The starting design is a 91-residue minibinder of two helices and two strands, directed against an HK97 gp10 family phage protein.

Target sequence: MKEFKSFGAFATHLARLAATSEVVTHHIVDKAAEEIQKTAQGIIGDYQDAVGPYPAWEELAESTQAERSRLGYSENDPGYRDGKMQRSIERTVEGNEAVVGSNDPHLVWFDQGTPHQPPRPVMGPAALHSEGRVKAIIGATAFAWLAGRGWMRPRIKSS

Starting binder: MAKDYLYSFRISDDEYLKPFLSFIKSITEFAEELKKLEEEYDSDGEDEEDEKELKELQKKVLKKIKKAFKNFNDVFDDEDKKFKLVIRIKI

The binder's first strand pairs with target Val100 and Ser102, and its second with target Lys2 and Phe4. Its helices cover hydrophobic target residues, including Phe7, Phe10, Leu14, Ile138 and Leu146. All structures are computer models, and every effect on binding is predicted from them rather than measured. Mutations are made in the binder and compared with the template, the best design so far, which is initially the starting design.

## Design 1

For p.Met1Lys + p.Leu21Asn, the model expects binding to hold. Binder Met1 only grazes target Thr92 and Glu94, and lysine finds no stable partner. In the first helix, asparagine brushes target Thr25 as leucine did. Both positions seem peripheral enough to accept polar residues.

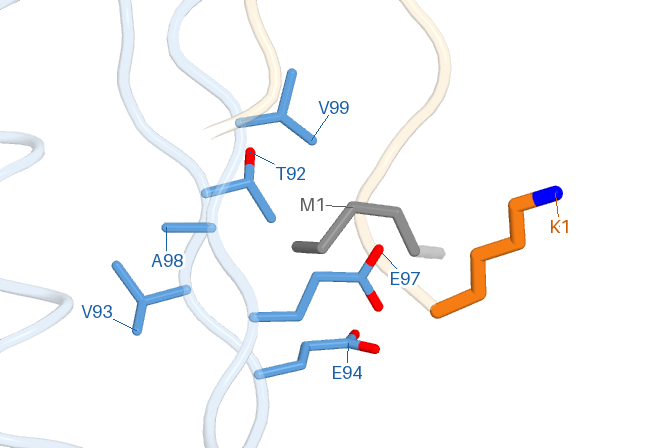
The p.Met1Lys site near target Thr92 and Glu94, with the old side chain gray, the new one orange and target residues blue. Only one of the repeated predictions is pictured each time, with dashes for its possible hydrogen bonds; the text counts only contacts that most of the models share.

## Design 2

With p.Arg10Lys + p.Ile89Ala installed, the binder is predicted to be equivalent. The first-strand arginine and its replacement both touch the target only lightly. In the second strand, alanine gives up isoleucine's contacts with target Phe4, Ser6 and Phe10, so this packing appears dispensable here.

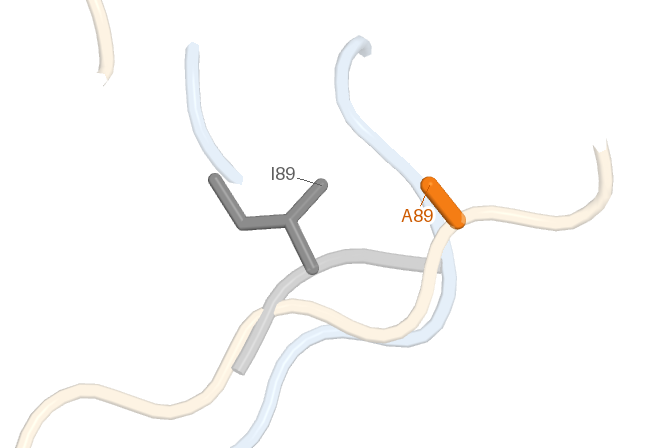
The p.Ile89Ala site, with no target residue close enough to be drawn.

## Design 3

The prediction for p.Phe83Trp + p.Ile89Thr is a neutral change. Binder Phe83, in a loop, rests against target Gly139, Ala140 and Phe143; tryptophan keeps Phe143 and reaches Leu146 instead. Threonine meets target Ser6 and Phe7 but leaves Phe4 and Phe10. Keeping an aromatic ring at 83 may preserve enough hydrophobic cover.

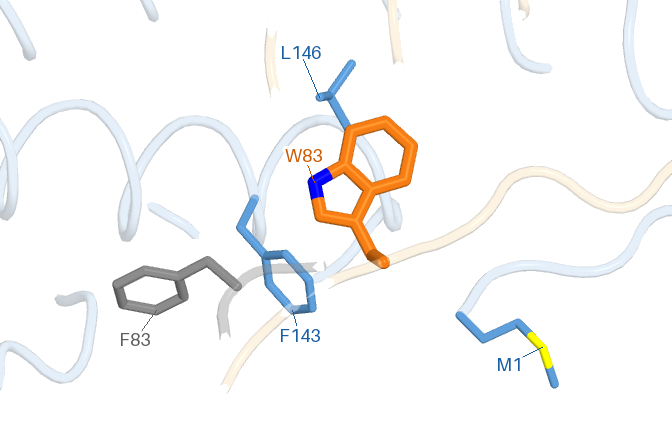
The p.Phe83Trp site with target Met1, Phe143 and Leu146.

## Design 4

When p.Tyr16Gln + p.Ile65Met is modelled, binding holds. Glutamine in the first helix lies against target Glu131 and Lys135, as tyrosine did, suggesting that the ring is unnecessary. Methionine in the second helix retains target Phe10 and adds Leu14, without evident benefit.

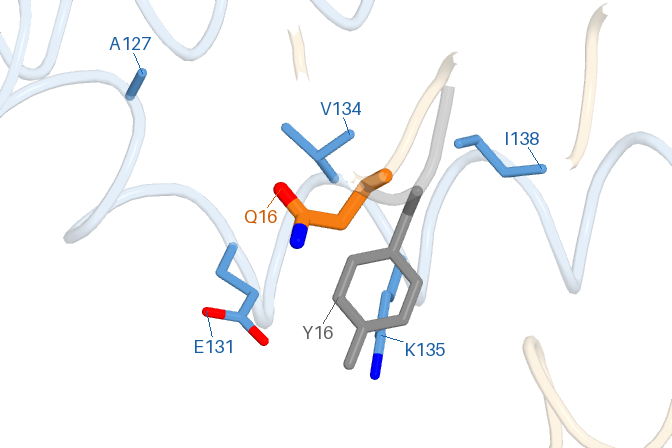
The p.Tyr16Gln site with target Glu131, Val134 and Lys135.

## Design 5

The binder bearing p.Lys3Pro + p.Leu34Tyr underperforms the template in the model. Proline touches target Thr92 but cannot keep lysine's salt bridge to Glu90. Tyrosine in the first helix retains target Phe7 and Ala11 but loses Phe10, as does binder Leu62. Either the missing charge pair or the disturbed hydrophobic packing could be responsible.

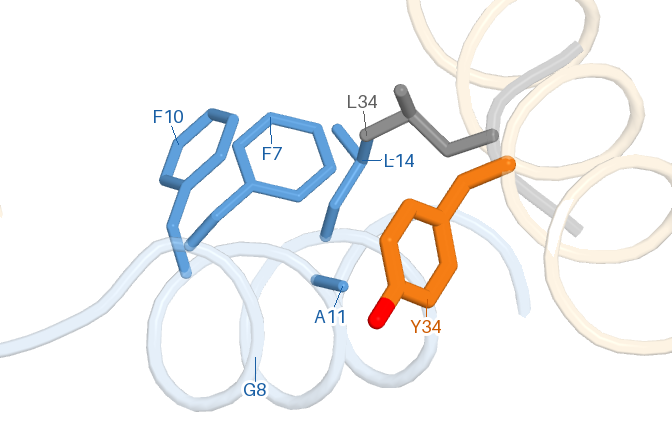
The p.Leu34Tyr site with target Phe7, Phe10 and Ala11.

## Design 6

For p.Ala2Arg + p.Lys90Val, the model expects no appreciable change in binding. Where alanine grazed target Glu94, arginine forms a backbone hydrogen bond, plus a salt bridge to Glu97. At the other terminus, valine loses lysine's salt bridge to target Glu3 and backbone pairing with Phe4. Gain and loss may cancel.

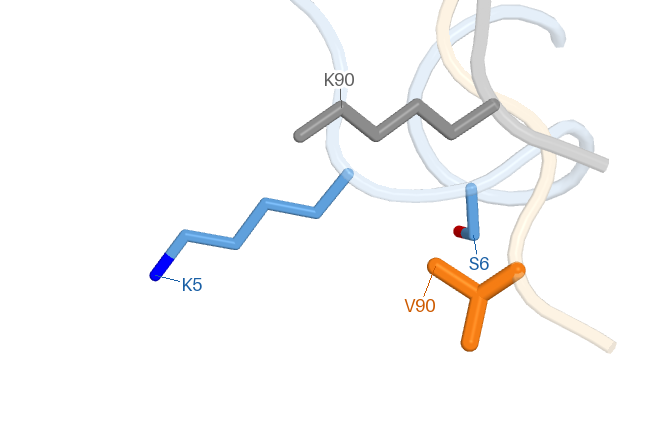
The p.Lys90Val site with target Lys5 and Ser6.

## Design 7

With p.Val75Gly + p.Lys81Phe installed, the binder is predicted to be inferior. Glycine removes a slight contact with target Lys135, while the new loop phenylalanine lies against target Lys135 and Ala136 rather than Ile156. The contacts explain little, although glycine may destabilize the second helix.

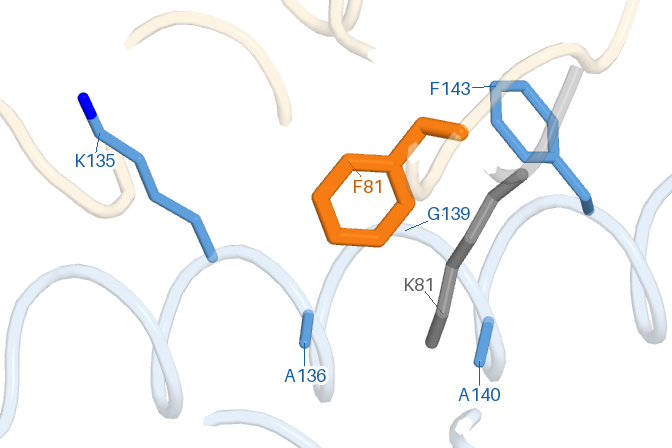
The p.Lys81Phe site with target Lys135 and Ala136.

## Design 8

The prediction for p.Phe9Tyr + p.Phe76Gln is a setback. Tyrosine keeps the strand pairing with target Val100 and contacts with Ile36 and Ala127, but loses Met123. Binder Phe76 covered target Ile138 and Gly139, whereas glutamine only skims Lys135 and Gly139. Both mutations bring polar groups to largely nonpolar surfaces, a plausible cost.

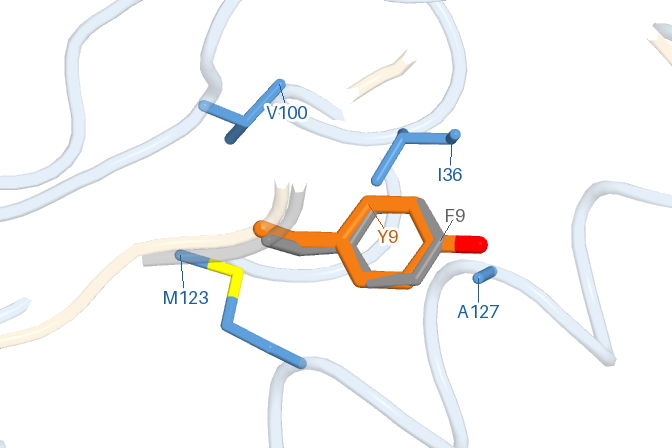
The p.Phe9Tyr site with target Ile36, Val100, Met123 and Ala127.

## Design 9

When p.Phe9Met + p.Asp14Trp is modelled, binding is maintained. Methionine loses target Ile36 but preserves Met123, Ala127 and the Val100 pairing, so a flexible nonpolar chain seems acceptable. Tryptophan turns the loop aspartate's marginal contacts into packing against target Glu131 and Val134, with no net gain.

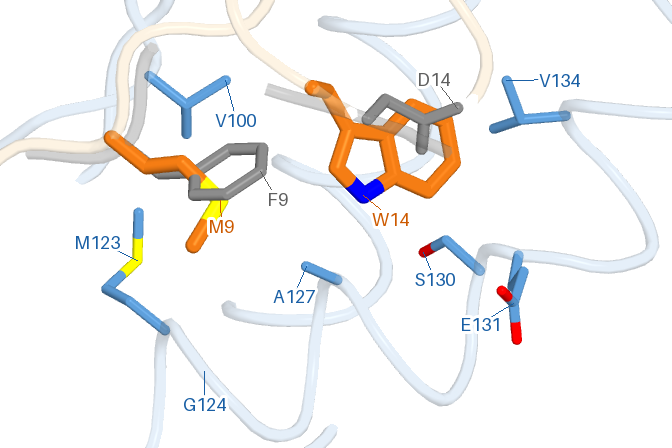
The p.Phe9Met and p.Asp14Trp sites with target Met123, Ala127, Glu131 and Val134.

## Design 10

The binder bearing p.Met1Glu + p.Tyr7Arg is predicted to perform like the template. Glutamate makes no lasting contact. Binder Tyr7 hydrogen-bonds to target Asp111 and the Met123 backbone; arginine substitutes a salt bridge to Asp111 and still lies along Leu107 and Met123. A long side chain with a hydrogen-bonding tip appears to suit this site.

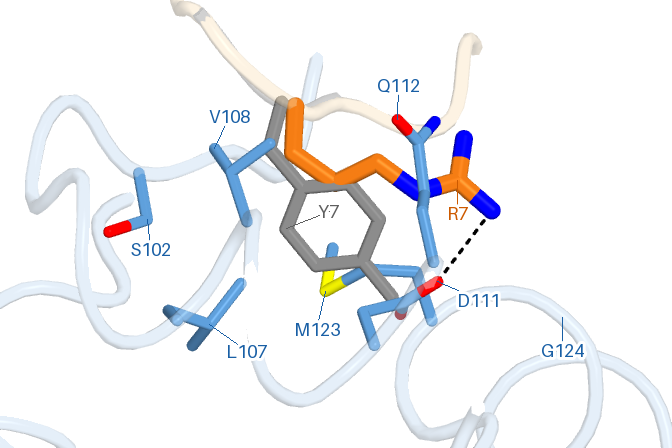
The p.Tyr7Arg site with target Leu107, Asp111, Gln112 and Met123.

## Design 11

For p.Tyr16Glu + p.Lys90His, the model expects binding to stay level. Glutamate loses target Lys135 and sits beside the like-charged Glu131, although binder Glu15 moves away from that residue, perhaps compensating. Histidine replaces lysine's salt bridge to target Glu3 with a hydrogen bond and keeps the Phe4 pairing.

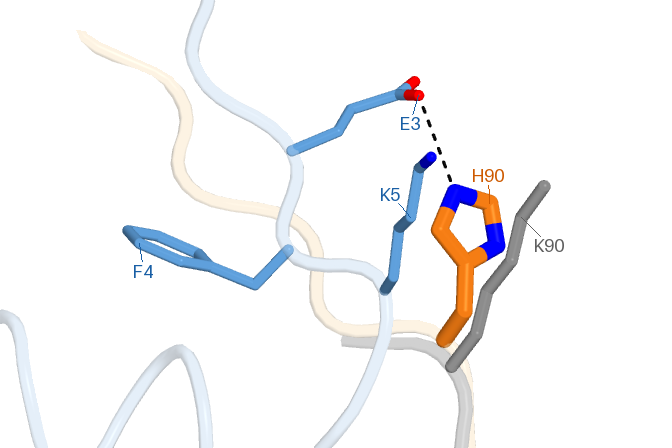
The p.Lys90His site with target Glu3, Phe4 and Lys5.

## Design 12

With p.Tyr5Phe + p.Phe69Trp installed, the binder is expected to be weaker. Phenylalanine occupies the same surface as binder Tyr5 but, lacking the hydroxyl, loses hydrogen bonds to target Glu90 and Thr92. Tryptophan in the second helix touches target Leu146, as its predecessor did. The lost bonds are a likely cause, though the added bulk cannot be excluded.

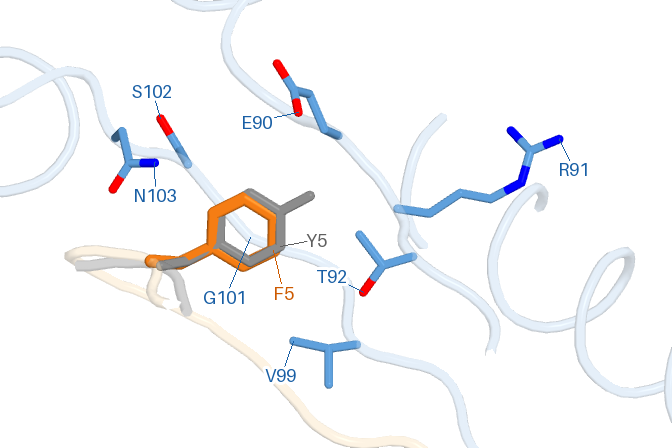
The p.Tyr5Phe site with target Glu90, Thr92, Val99 and Gly101.

## Design 13

The prediction for p.Leu62Asn + p.Lys84Phe is a decline in binding. Asparagine abandons leucine's contacts with target Phe7 and Phe10. Whereas lysine grazed target Phe143, phenylalanine meets Met1 and pairs with the Lys2 backbone, while neighbouring binder Leu85 loses Phe143 and Leu146. Reduced hydrophobic contact at either site could explain the result.

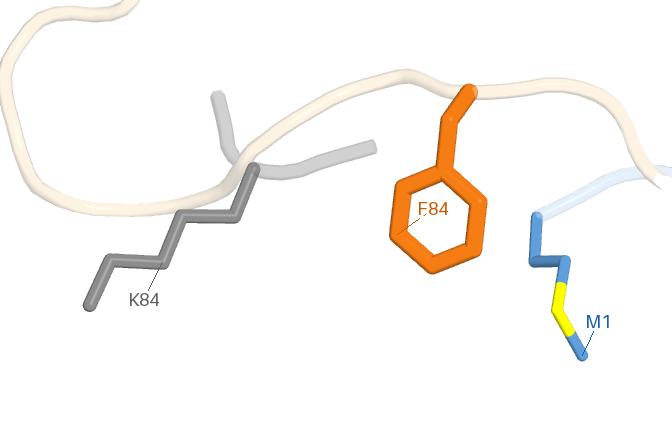
The p.Lys84Phe site with target Met1.

## Design 14

When p.Leu6Gln + p.Tyr16Phe is modelled, binding holds. Glutamine loses leucine's packing against target Asn103 and Pro105 but keeps the backbone bonds to Ser102 and Asn103, which presumably matter more. Phenylalanine retains target Glu131 and Lys135, again suggesting that position 16 is permissive.

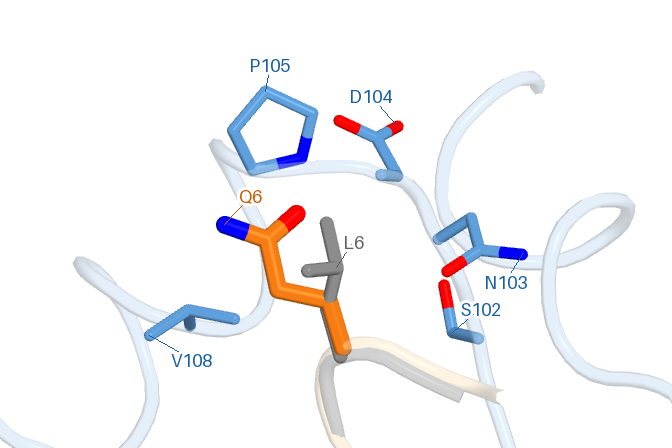
The p.Leu6Gln site with target Ser102, Asn103 and Pro105.

## Design 15

The binder bearing p.Tyr41Leu + p.Val86Pro outperforms the template in the model. Neither residue at 41, in the first helix, contacts the target steadily. Proline keeps valine's backbone pairing with target Lys2 but exchanges Met1 for Phe143, Leu146 and Ala147. Its ring may fill this hydrophobic patch and stiffen the loop, although an indirect effect of Leu41 remains possible. This design becomes the template, carrying both mutations forward.

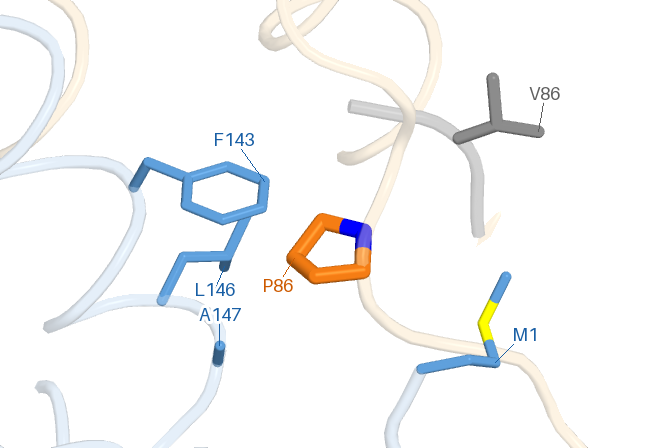
The p.Val86Pro site with target Met1, Phe143, Leu146 and Ala147.

## Design 16

For p.Phe83Ile + p.Ile87Val, the model expects binding to fall sharply. Isoleucine retains target Gly139 and Phe143 but loses Ala140 and Lys157, while valine still touches target Phe4 from the second strand. Both side chains shrink, probably loosening the packing around Pro86. The earlier tolerance of Trp83 is consistent with a need for a broad ring, but neither mutation is tested alone.

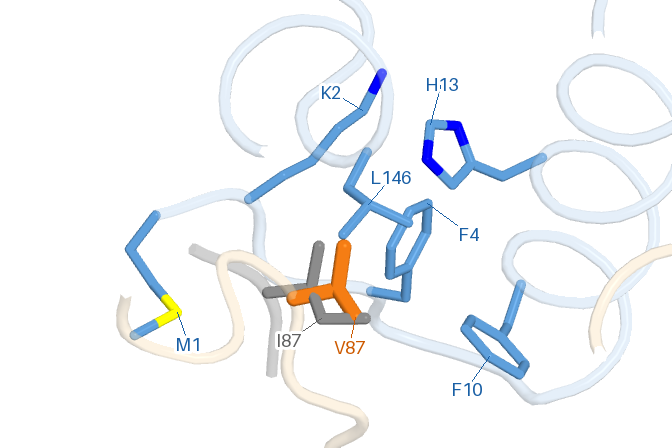
The p.Ile87Val site with target Phe4, Phe10 and Leu146.

## Design 17

With p.Leu21Tyr + p.Ile89Lys installed, the binder is predicted to be far inferior. Tyrosine improves on leucine's light contacts, meeting target Thr25 and hydrogen-bonding to the Asn96 backbone, but adjacent binder Phe20 shifts off Lys135 and Gly139. Lysine loses isoleucine's contact with target Phe10. Since alanine and threonine were tolerated at 89 in the earlier template, a charge near this aromatic patch, or bulk at 21, is a likelier cause than lost packing alone.

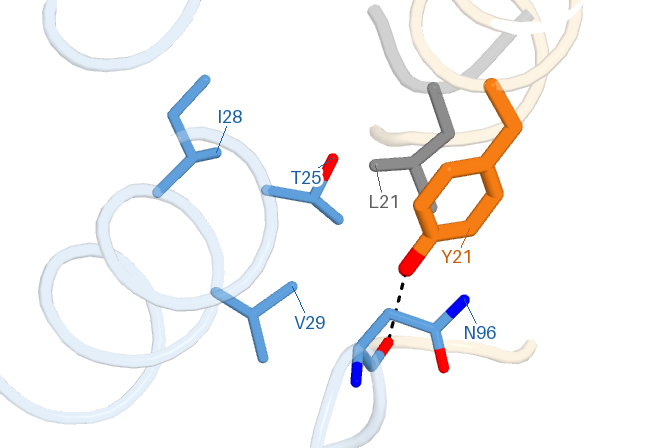
The p.Leu21Tyr site with target Thr25, Ile28, Val29 and Asn96.

## Design 18

The prediction for p.Ala2Ile + p.Ile89Leu is an improvement. Alanine only brushed target Thr92, whereas isoleucine spreads across Thr92, Val93, Glu94, Glu97 and Val99 and forms a backbone hydrogen bond to Glu94. Leucine keeps target Phe10 and adds Phe4. Either mutation may help secure its end of the binder, and both are retained.

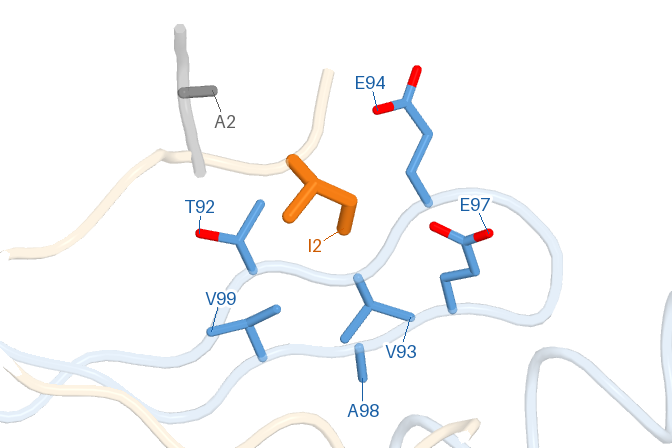
The p.Ala2Ile site with target Thr92, Val93, Glu94, Glu97 and Val99.

## What the target favors

Design 18 is the best overall, combining p.Ala2Ile + p.Tyr41Leu + p.Val86Pro + p.Ile89Leu. It is predicted to bind better than the starting design, with a confidently modelled interface.

Final binder: MIKDYLYSFRISDDEYLKPFLSFIKSITEFAEELKKLEEELDSDGEDEEDEKELKELQKKVLKKIKKAFKNFNDVFDDEDKKFKLPIRLKI

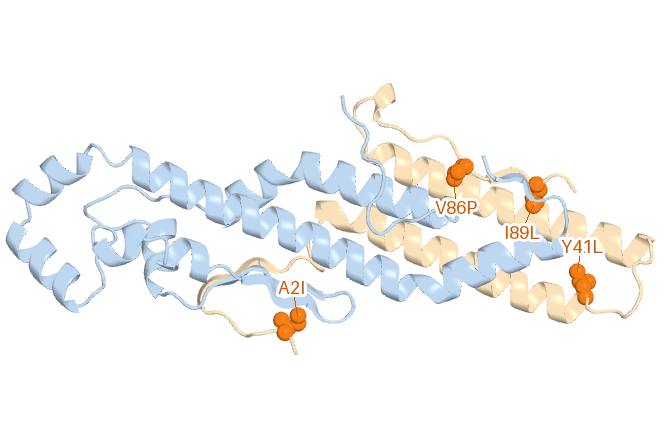
The final complex, with the target pale blue, the binder pale orange and side chains that differ from the start as orange spheres.

The predictions favor backbone pairing at two sites: binder residues 6 to 11 along target Ala98 to Asn103, and binder residues 86 to 90 along target Lys2 to Phe4. At the first, they favor Ile2 over the target strands, Lys3 and Tyr5 bonded to target Glu90, tyrosine or arginine at 7 facing target Asp111, and phenylalanine or methionine at 9. At the second, they favor an aromatic residue at 83 and Pro86 against target Phe143, with Ile87 and Leu89 against target Phe4. Leucines at 34 and 62 and phenylalanine at 76 are best kept, while binder positions 1, 6 and 16 accept varied side chains.

Because mutations come in pairs, individual penalties remain inferences. The predictions chiefly discourage shrinking binder residues 83 and 87, and introducing charge at 89 alongside bulk at 21. They also argue against removing the Tyr5 hydroxyl, putting glycine in the second helix, or making positions 9, 62 and 76 more polar.